Design review of an antibody Fv against a YdhG-like domain-containing protein

Target, the YdhG-like domain-containing protein: MGKSVHDLLYDIRQLGEMQFRIIEAVRAVTMETIAPLEEEVKYGGILFTSGVQFGGVFAYKEHVSVEFSQGAKLDDRYGLLEGTGKGRRHLKLRSLSDISAKKLAFYLPLALQAARNCA

Starting Fv, numbered sequentially along each chain: VH: QVQLVQSGGGVVQPGRSLKLSCLASGYDIDVFSTNWVKQRPGRGLEWIGRISGQLDTAHYNQDFKDRFTISRDKSKNTLYLQMNSLRPEDTAVYYCARQYTSSGLDWGQGTLVTVSS VL: DIQMTQSPSTLSASVGDRVTITCKASENINDYLSWYQQKPGKAPKLLIYGIYLLETGVPSRFSGSGSGTDFTLTISSLQPDDFATYYCGQQKGRLITFGQGTKVEVK

Co-folded model of the target and the binder:
């Protein structure tokens, strides 16, 4: 039994209201875009699973990062993904408007498909 | 400050159509999804559906899917509920509500629709 | 669909009373649970989301508890402003469902 999502969110809010608001918005978009969705607190963030783990969201001092386990393999037509290496990519979100500006809803189902293809 | 200002209600005859408006101010409707909720007089809350802020797609409660359509106009920062083939049981207050958290809604003031002959 | 069952349907109480309203989900909804207050002629107002998280401006006499399928809204000392109807709502997945409501009225 690990820390609940609720307990993590309480801690994140004490650290920074903007990070808390961005994570809540990311969760809302993810839950709307991916069904079914399971969430698990791990590594100080929230991991997203839909049959396979495909990503997660993490609060940092200056931003929130949405991580995609197999982001290197998805169609990054907008060129907005960051990161190097063979698998993981991410989006850095510094404001609520970044959720739409960086196309989070576009990337989420692609990230899931990429993770499924590697499973 | 964030507000959802609703309009477009009124009295209509059964079988007619009506389009409700929900003007968002203080935020961009691309960021947050918007829900529509029905409340008949003296009754509870019934979710109608939601339109995505980013994908411009809607999901509906099956009870409303055939007669109600949710849409939006980004240039006016406005959301709409189109209600067709209205029935007396559609008499209700209709709310638009912003999905600004994973589990909580921020509500407009509501619009009364009365369907009577 | 996930059904939300609130109890009681109506509650008579006096100023100063501790009020407890319960909400039961037909299946596990994780932490996707919210509580709303509605006064006659007004829109619902968000009180609590994520089971425990108090919305800005909501008095600390309101609290939420529970997990999984069983949830509780508590008003520690009822005030005149608290006579209203209360709803729980769940948002697991894409569908939203609400409890039937609990009317808190003057004893």
């Amino acid at each position: 039994m690990g820390k609940s999502v609720h307990d993590l969110l309480y801690d994140i809010r004490q650290l920074g209201e903007m990070q808390f608001r961005i994570i809540e918005a990311v969760r809302a978009v993810t839950m709307e875009t991916i069904a079914p969705l399971e969430e698990e607190v791990k590594y100080g963030g929230i991991l997203f699973t839909s049959g396979v783990q495909f990503g997660g969201v993490f609060a940092y001092k200056e931003h929130v990062s949405v991580e995609f386990s197999q982001g290197a393999k998805l169609d990054d037509r907008y060129g907005l993904l960051e990161g190097t290496g063979k698998g993981r990519r991410h989006l850095k979100l510094r404001s609520l408007s970044d959720i739409s500006a960086k196309k989070l809803a576009f990337y989420l189902p692609l990230a899931l498909q990429a993770a499924r293809n590697c499973a | 400050q964030v507000q959802l200002v609703q309009s477009g209600g009124g009295v209509v005859q059964p079988g007619r159509s009506l389009k409700l408006s929900c003007l968002a101010s203080g935020y961009d409707i691309d960021v947050f999804s918007t829900n529509w909720v029905k409340q008949r007089p003296g009754r509870g809350l019934e979710w109608i559906g939601r339109i995505s802020g980013q994908l411009d797609t809607a999901h509906y409660n099956q009870d409303f899917k055939d007669r109600f359509t949710i849409s939006r106009d980004k240039s006016k920062n406005t959301l709409y509920l189109q209600m067709n083939s209205l029935r007396p049981e559609d008499t209700a207050v209709y709310y638009c509500a912003r999905q600004y958290t994973s589990s909580g809604l921020d509500w407009g003031q509501g619009t009364l629709v009365t369907v009577s002959s | 669909d996930i059904q939300m069952t609130q109890s009681p349907s109506t509650l008579s109480a006096s100023v100063g009373d501790r009020v407890t309203i319960t909400c039961k989900a037909s299946e596990n909804i994780n932490d996707y649970l919210s509580w709303y207050q509605q006064k006659p002629g007004k829109a619902p107002k968000l009180l609590i989301y994520g089971i425990y998280l108090l919305e800005t401006g909501v008095p600390s006499r309101f609290s939420g508890s529970g997990s999984g399928t069983d949830f509780t809204l508590t008003i520690s000392s009822l005030q005149p402003d608290d006579f209203a109807t209360y709803y729980c709502g769940q948002q697991k997945g894409r569908l939203i469902t609400f409890g039937q409501g609990t009317k808190v009225e003057v004893k």

All structures and binding effects described here came from a prediction model, not from laboratory measurement.

Step 1. Heavy Ser52 to Thr (CDR-H2) with light Arg94 to Asn (CDR-L3) was flagged as probably looser than the reference, the best design so far, which was kept. Heavy position 52 only grazed target Glu32 either way. Light Arg94 had hydrogen-bonded to the backbone of target Glu32 and Thr33, and the shorter Asn apparently could not reach.

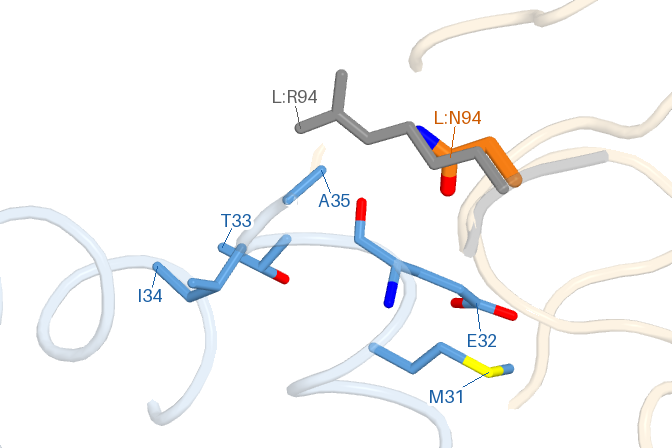
Light Arg94 to Asn near target Glu32 and Thr33, with the old side chain gray, the new one orange and target residues blue. Only one of the repeated predictions is pictured each time, with dashes for its possible hydrogen bonds; the discussion ignores those that don't recur across predictions.

Step 2. The model suggested that heavy Arg50 to Glu with heavy Ser52 to Lys, both in CDR-H2, left affinity far lower than before. Lys52 bonded to the backbone of target Glu32, but the salt bridge from heavy Arg50 to that glutamate disappeared. Replacing its positive partner with another acid was a plausible cost. Both edits were dropped.

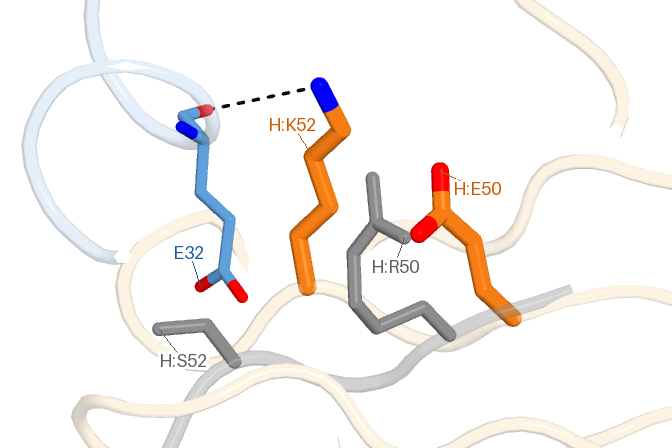
Heavy Arg50 to Glu and Ser52 to Lys beside target Glu32.

Step 3. Heavy Val31 to Met (CDR-H1) with heavy Tyr100 to Asp (CDR-H3) yielded a looser predicted binder and was discarded. The pose shifted, and Met31 hardly met target Leu96, against which Val had packed. Tyr100 had only brushed target Arg21, whereas Asp lay near target Glu24, where like charges probably repelled.

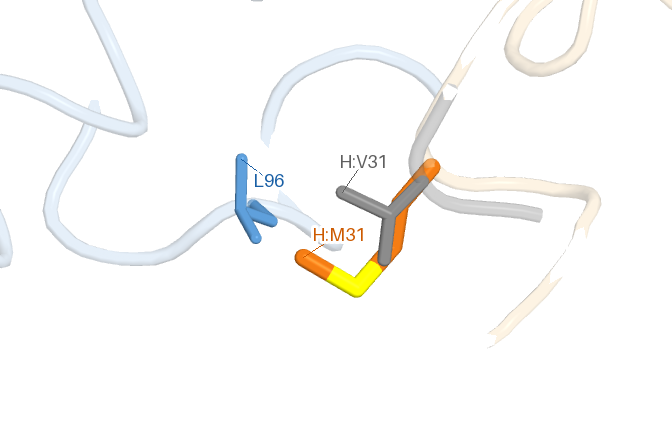
Heavy Val31 to Met near target Leu96, with the old binder laid onto the new pose.

Step 4. If tested, heavy Thr101 to Ser (CDR-H3) with light Tyr52 to Ala (CDR-L2) was expected to come out ahead of the reference. Heavy Ser101 hydrogen-bonded to target Glu24, which Thr had only skimmed, perhaps because the unbranched side chain could orient its hydroxyl more freely. Light Ala52 gave up the tyrosine's packing on target His6. Elsewhere, heavy Val31 moved from target Leu96 to Ile99, and heavy Phe32 gained packing on target Ala25. Neither edit could be credited alone, and the pair became the reference.

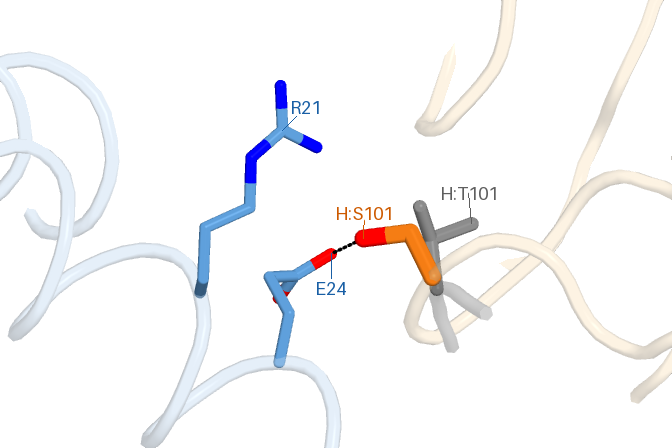
Heavy Thr101 to Ser beside target Arg21 and Glu24.

Step 5. Our model suggested that light Tyr32 to Glu (CDR-L1) with light Arg94 to His greatly hindered recognition, and both were dropped. No reliable pose emerged, so the new contacts were unknown. Light Tyr32 had bonded to target Arg27 and Glu39 and packed on target Arg27 and Met31. Losing that ring and bringing an acid toward Glu39 may have hurt, as may losing the backbone bonds made by light Arg94.

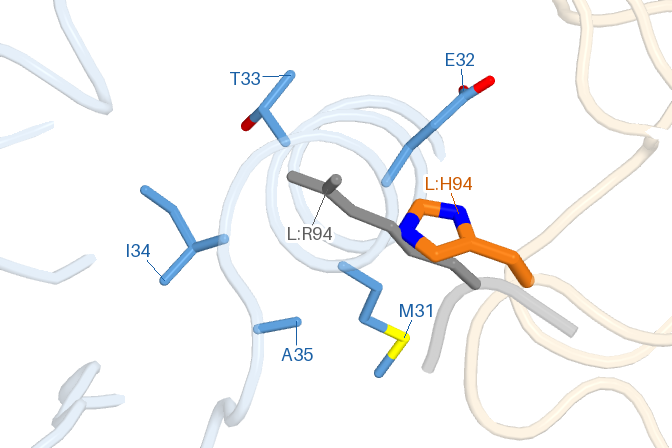
Light Arg94 to His, with target Met31 through Ala35.

Step 6. Heavy Val31 to Ile with heavy Gln54 to Leu (CDR-H2) was flagged as probably much looser and set aside. Ile31 lost the valine's packing on target Ile99 and Ser100, suggesting, as Met had, that extra bulk fitted poorly. Leu54 still packed on the target but lacked the amide with which Gln had bonded to the backbone of target Ala105.

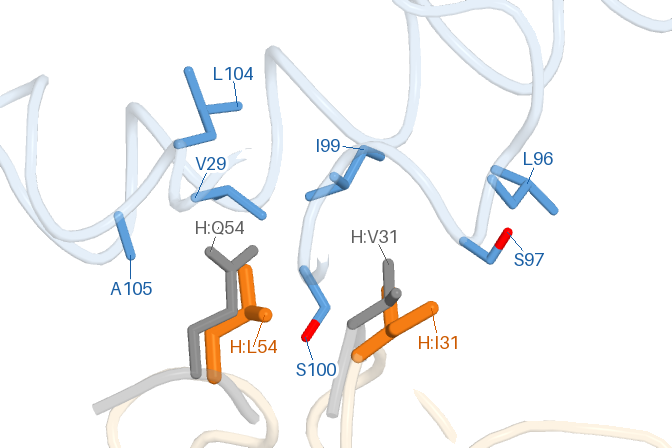
Heavy Gln54 to Leu and Val31 to Ile near target Ile99, Ser100 and Ala105.

Step 7. The model suggested that heavy Ser102 to His (CDR-H3) with light Gln91 to Val (CDR-L3) lowered affinity, so the reference stood. His102 kept hydrogen bonds to target Glu24 and Arg27, but the bond from its own backbone to Glu24 was gone, possibly because the ring displaced the loop. Light position 91 had little contact with target Met31 in either form.

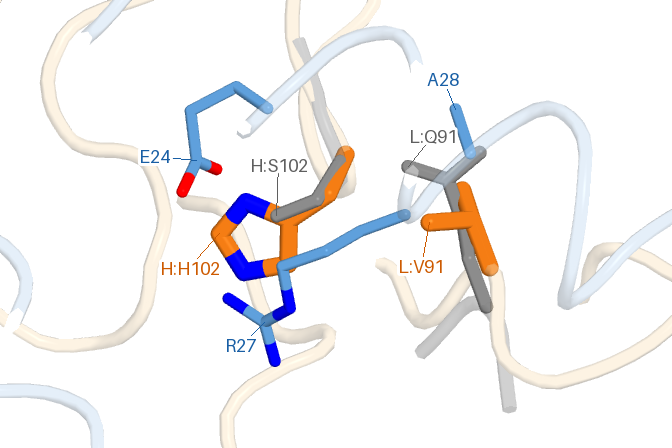
Heavy Ser102 to His and light Gln91 to Val, with target Glu24, Arg27 and Ala28.

Step 8. Heavy Ser102 to Ile with light Asp31 to Met (CDR-L1) yielded a far looser predicted binder and was not kept. Ile102 packed on target Arg27 and Met31 but lost all the serine's hydrogen bonds. Light Met31 exchanged a salt bridge with target Arg27 for packing on target Val5. Heavy Ser101 and light Tyr32 also lost bonds, to target Glu24 and Arg27 respectively. Hydrophobic contact seemed a poor substitute around this charged pair.

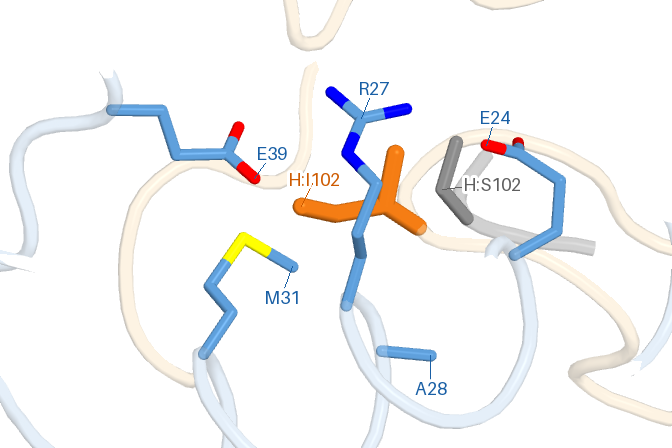
Heavy Ser102 to Ile among target Glu24, Arg27 and Met31.

Step 9. If tested, heavy Ser101 to Gly with light Ala52 to Arg was expected to fall behind the reference, which was retained. Light Arg52 made far more contact than Ala, packing on target His6 and Tyr10 and forming a salt bridge with target Asp7. Heavy Gly101, lacking a hydroxyl, lost the bond to target Glu24, which may have mattered more.

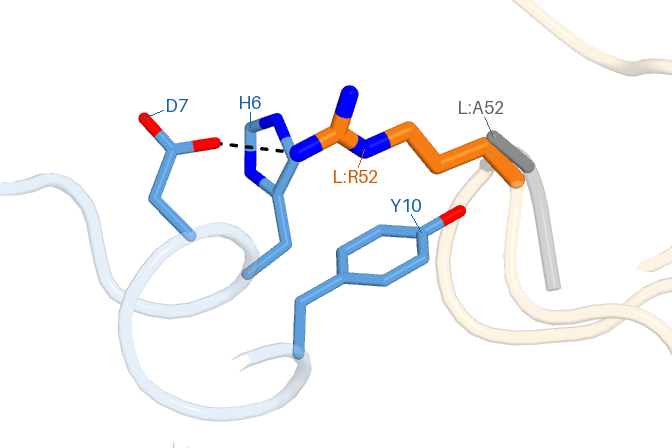
Light Ala52 to Arg beside target His6, Asp7 and Tyr10.

Step 10. Our model suggested that heavy Ala58 to Leu (CDR-H2) with heavy Ser102 to Ala enhanced recognition, and the pair became the reference. Position 58 made no lasting target contact before or after. Ala102 shed the serine's side-chain bonds but kept its backbone bond to target Glu24 and packed on target Glu24 and Arg27. A methyl group may have allowed a closer fit, although the contacts did not clearly explain the gain.

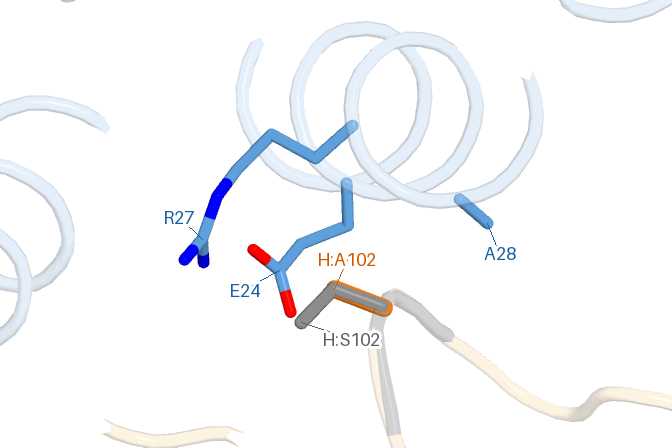
Heavy Ser102 to Ala beside target Glu24, Arg27 and Ala28.

Step 11. Heavy Arg50 to Lys with light Gly93 to Ile (CDR-L3) was flagged as probably looser and dropped. Lys50 added a salt bridge to target Glu32, against which Arg had simply packed in the reference. Ile93, like Gly, only grazed target Met31. Apart from light Tyr32 losing its packing on target Glu39, the contacts offered little explanation.

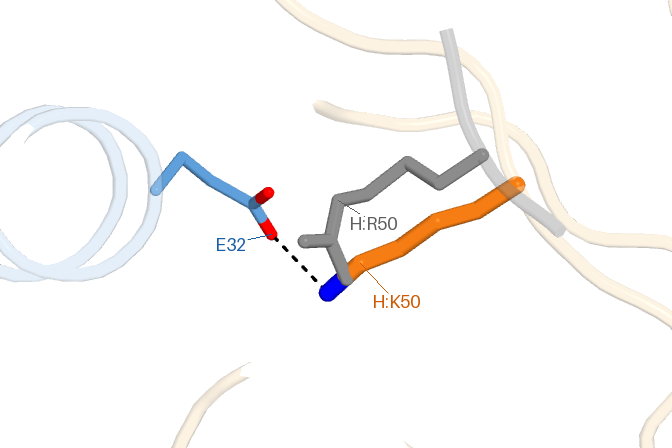
Heavy Arg50 to Lys beside target Glu32.

Step 12. The model suggested that heavy Ala102 to Glu with light Gly93 to Trp left affinity far lower, and neither was kept. Glu102 formed a salt bridge with target Arg27 but sat near the like-charged target Glu24, to which both heavy positions 101 and 102 lost their bonds. Trp93 added packing on target Ala35 and Pro36. Satisfying one of the target's neighbouring charges apparently came at the other's expense.

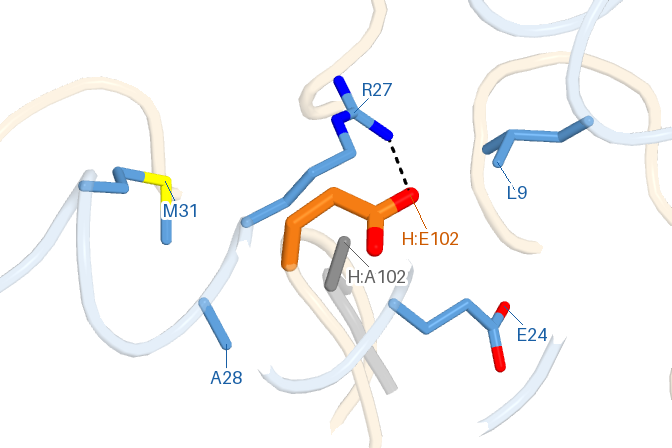
Heavy Ala102 to Glu near target Glu24, Arg27 and Met31.

Step 13. Heavy Ala102 to His with light Tyr49 to Lys (framework) yielded a much looser predicted binder and was discarded. His102 bonded to target Arg27 but again lacked the backbone bond to target Glu24. Light Tyr49 had hydrogen-bonded to target Arg13 and Arg21 while packing on target Phe20. Lys kept that packing and formed a salt bridge with target Glu24, but its positive charge near both arginines was probably unfavorable.

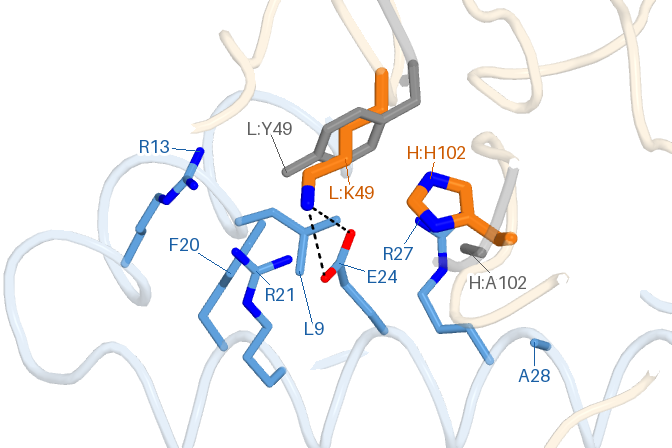
Light Tyr49 to Lys and heavy Ala102 to His near target Arg13, Phe20, Arg21, Glu24 and Arg27.

Step 14. If tested, heavy Ala102 to Ser with light Gly93 to Asn was expected to finish far behind, so the reference stayed. Ser102 bonded to target Arg27, but neither it nor heavy Ser101 still bonded to target Glu24. Asn93 lay loosely by target Pro36 and Leu37. Serine at 102 had supported the Glu24 bonds earlier, so replacing the flexible light Gly93 may have contributed.

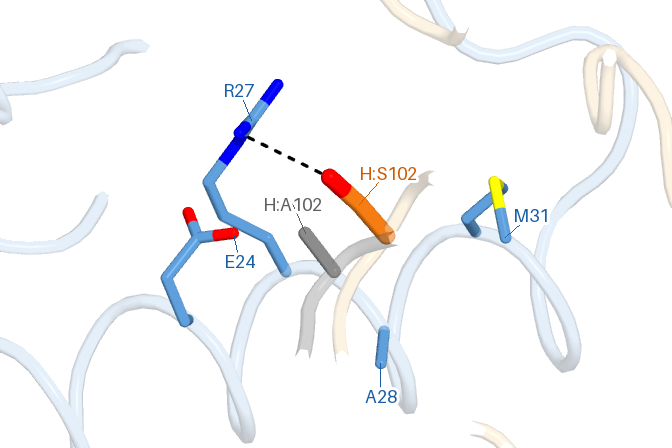
Heavy Ala102 to Ser near target Glu24, Arg27 and Met31.

Step 15. Our model suggested that heavy Ser52 to Glu with heavy Gln54 to Lys greatly hindered recognition, and both were dropped. Ser52 had by then been hydrogen-bonding to target Glu32, which Glu scarcely contacted, consistent with repulsion between acids. Lys54 packed on target Ala105 but lost the glutamine's bond to the backbone of target Ser100. Heavy Ala102 also lost its backbone bond to target Glu24.

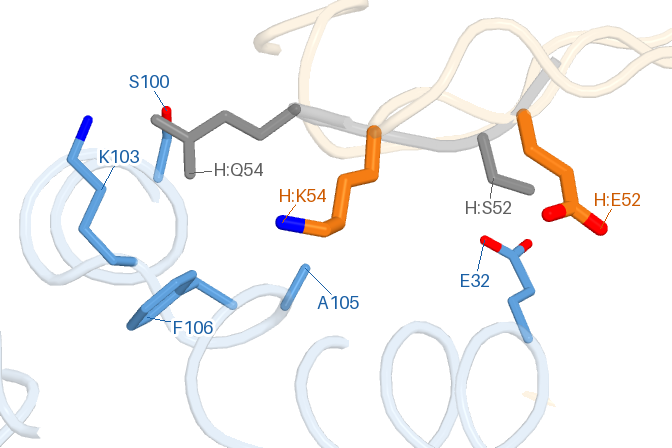
Heavy Gln54 to Lys and Ser52 to Glu near target Glu32, Ser100 and Ala105.

Step 16. Heavy Asp28 to Tyr (CDR-H1) with light Tyr49 to Trp was flagged as probably much looser and not kept. Heavy Tyr28 lost the aspartate's bond to target Ser100, though heavy Asp30 picked one up. Light Trp49 packed on target Phe20 and Glu24 but, lacking a hydroxyl, no longer bonded to target Arg13 and Arg21. Those bonds, and one lost between heavy Ser101 and target Glu24, were plausible costs.

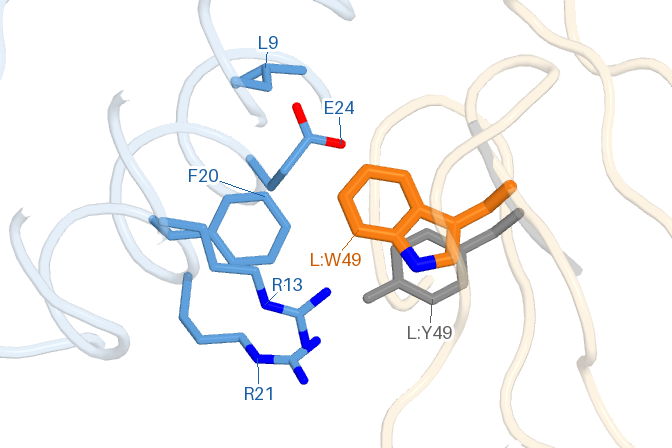
Light Tyr49 to Trp among target Arg13, Phe20, Arg21 and Glu24.

The best design was that of step 10, carrying heavy Ala58 to Leu, Thr101 to Ser and Ser102 to Ala, plus light Tyr52 to Ala. It was predicted to bind far better than the start, with a confidently modelled interface.

Final Fv: VH: QVQLVQSGGGVVQPGRSLKLSCLASGYDIDVFSTNWVKQRPGRGLEWIGRISGQLDTLHYNQDFKDRFTISRDKSKNTLYLQMNSLRPEDTAVYYCARQYSASGLDWGQGTLVTVSS VL: DIQMTQSPSTLSASVGDRVTITCKASENINDYLSWYQQKPGKAPKLLIYGIALLETGVPSRFSGSGSGTDFTLTISSLQPDDFATYYCGQQKGRLITFGQGTKVEVK

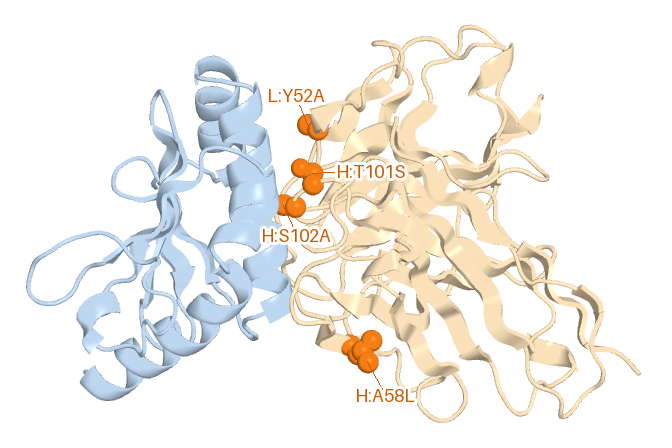
The final complex, with the target pale blue, the binder pale orange and side chains that differ from the start as orange spheres.

Because edits came in pairs, the preferences of single positions remained inferences. The predictions favored small CDR-H3 residues against the target helix bearing Glu24 and Arg27, with heavy Ser101 offering a hydroxyl to the glutamate and heavy Ala102 a backbone bond. Light Asp31 supplied a countercharge to target Arg27, and light Tyr32 linked target Arg27, Met31 and Glu39. At light 49, tyrosine combined a ring for target Phe20 with a hydroxyl for target Arg13 and Arg21.

Target Glu32 was best served by heavy Arg50 and the hydroxyls of heavy Ser33 and Ser52. Around target Leu96, Ile99, Ser100 and Ala105, the predictions favored hydrophobic packing from heavy Val31, Phe32 and Leu55, with hydrogen bonds from heavy Asp28 and Gln54. They disfavored acids near target Glu24 or Glu32, a positive charge at light 49, bulk at heavy 31 or 102, and replacement of light Gly93. New salt bridges repeatedly appeared in designs predicted to bind less well, so preserving the existing hydrogen bonds looked the better course.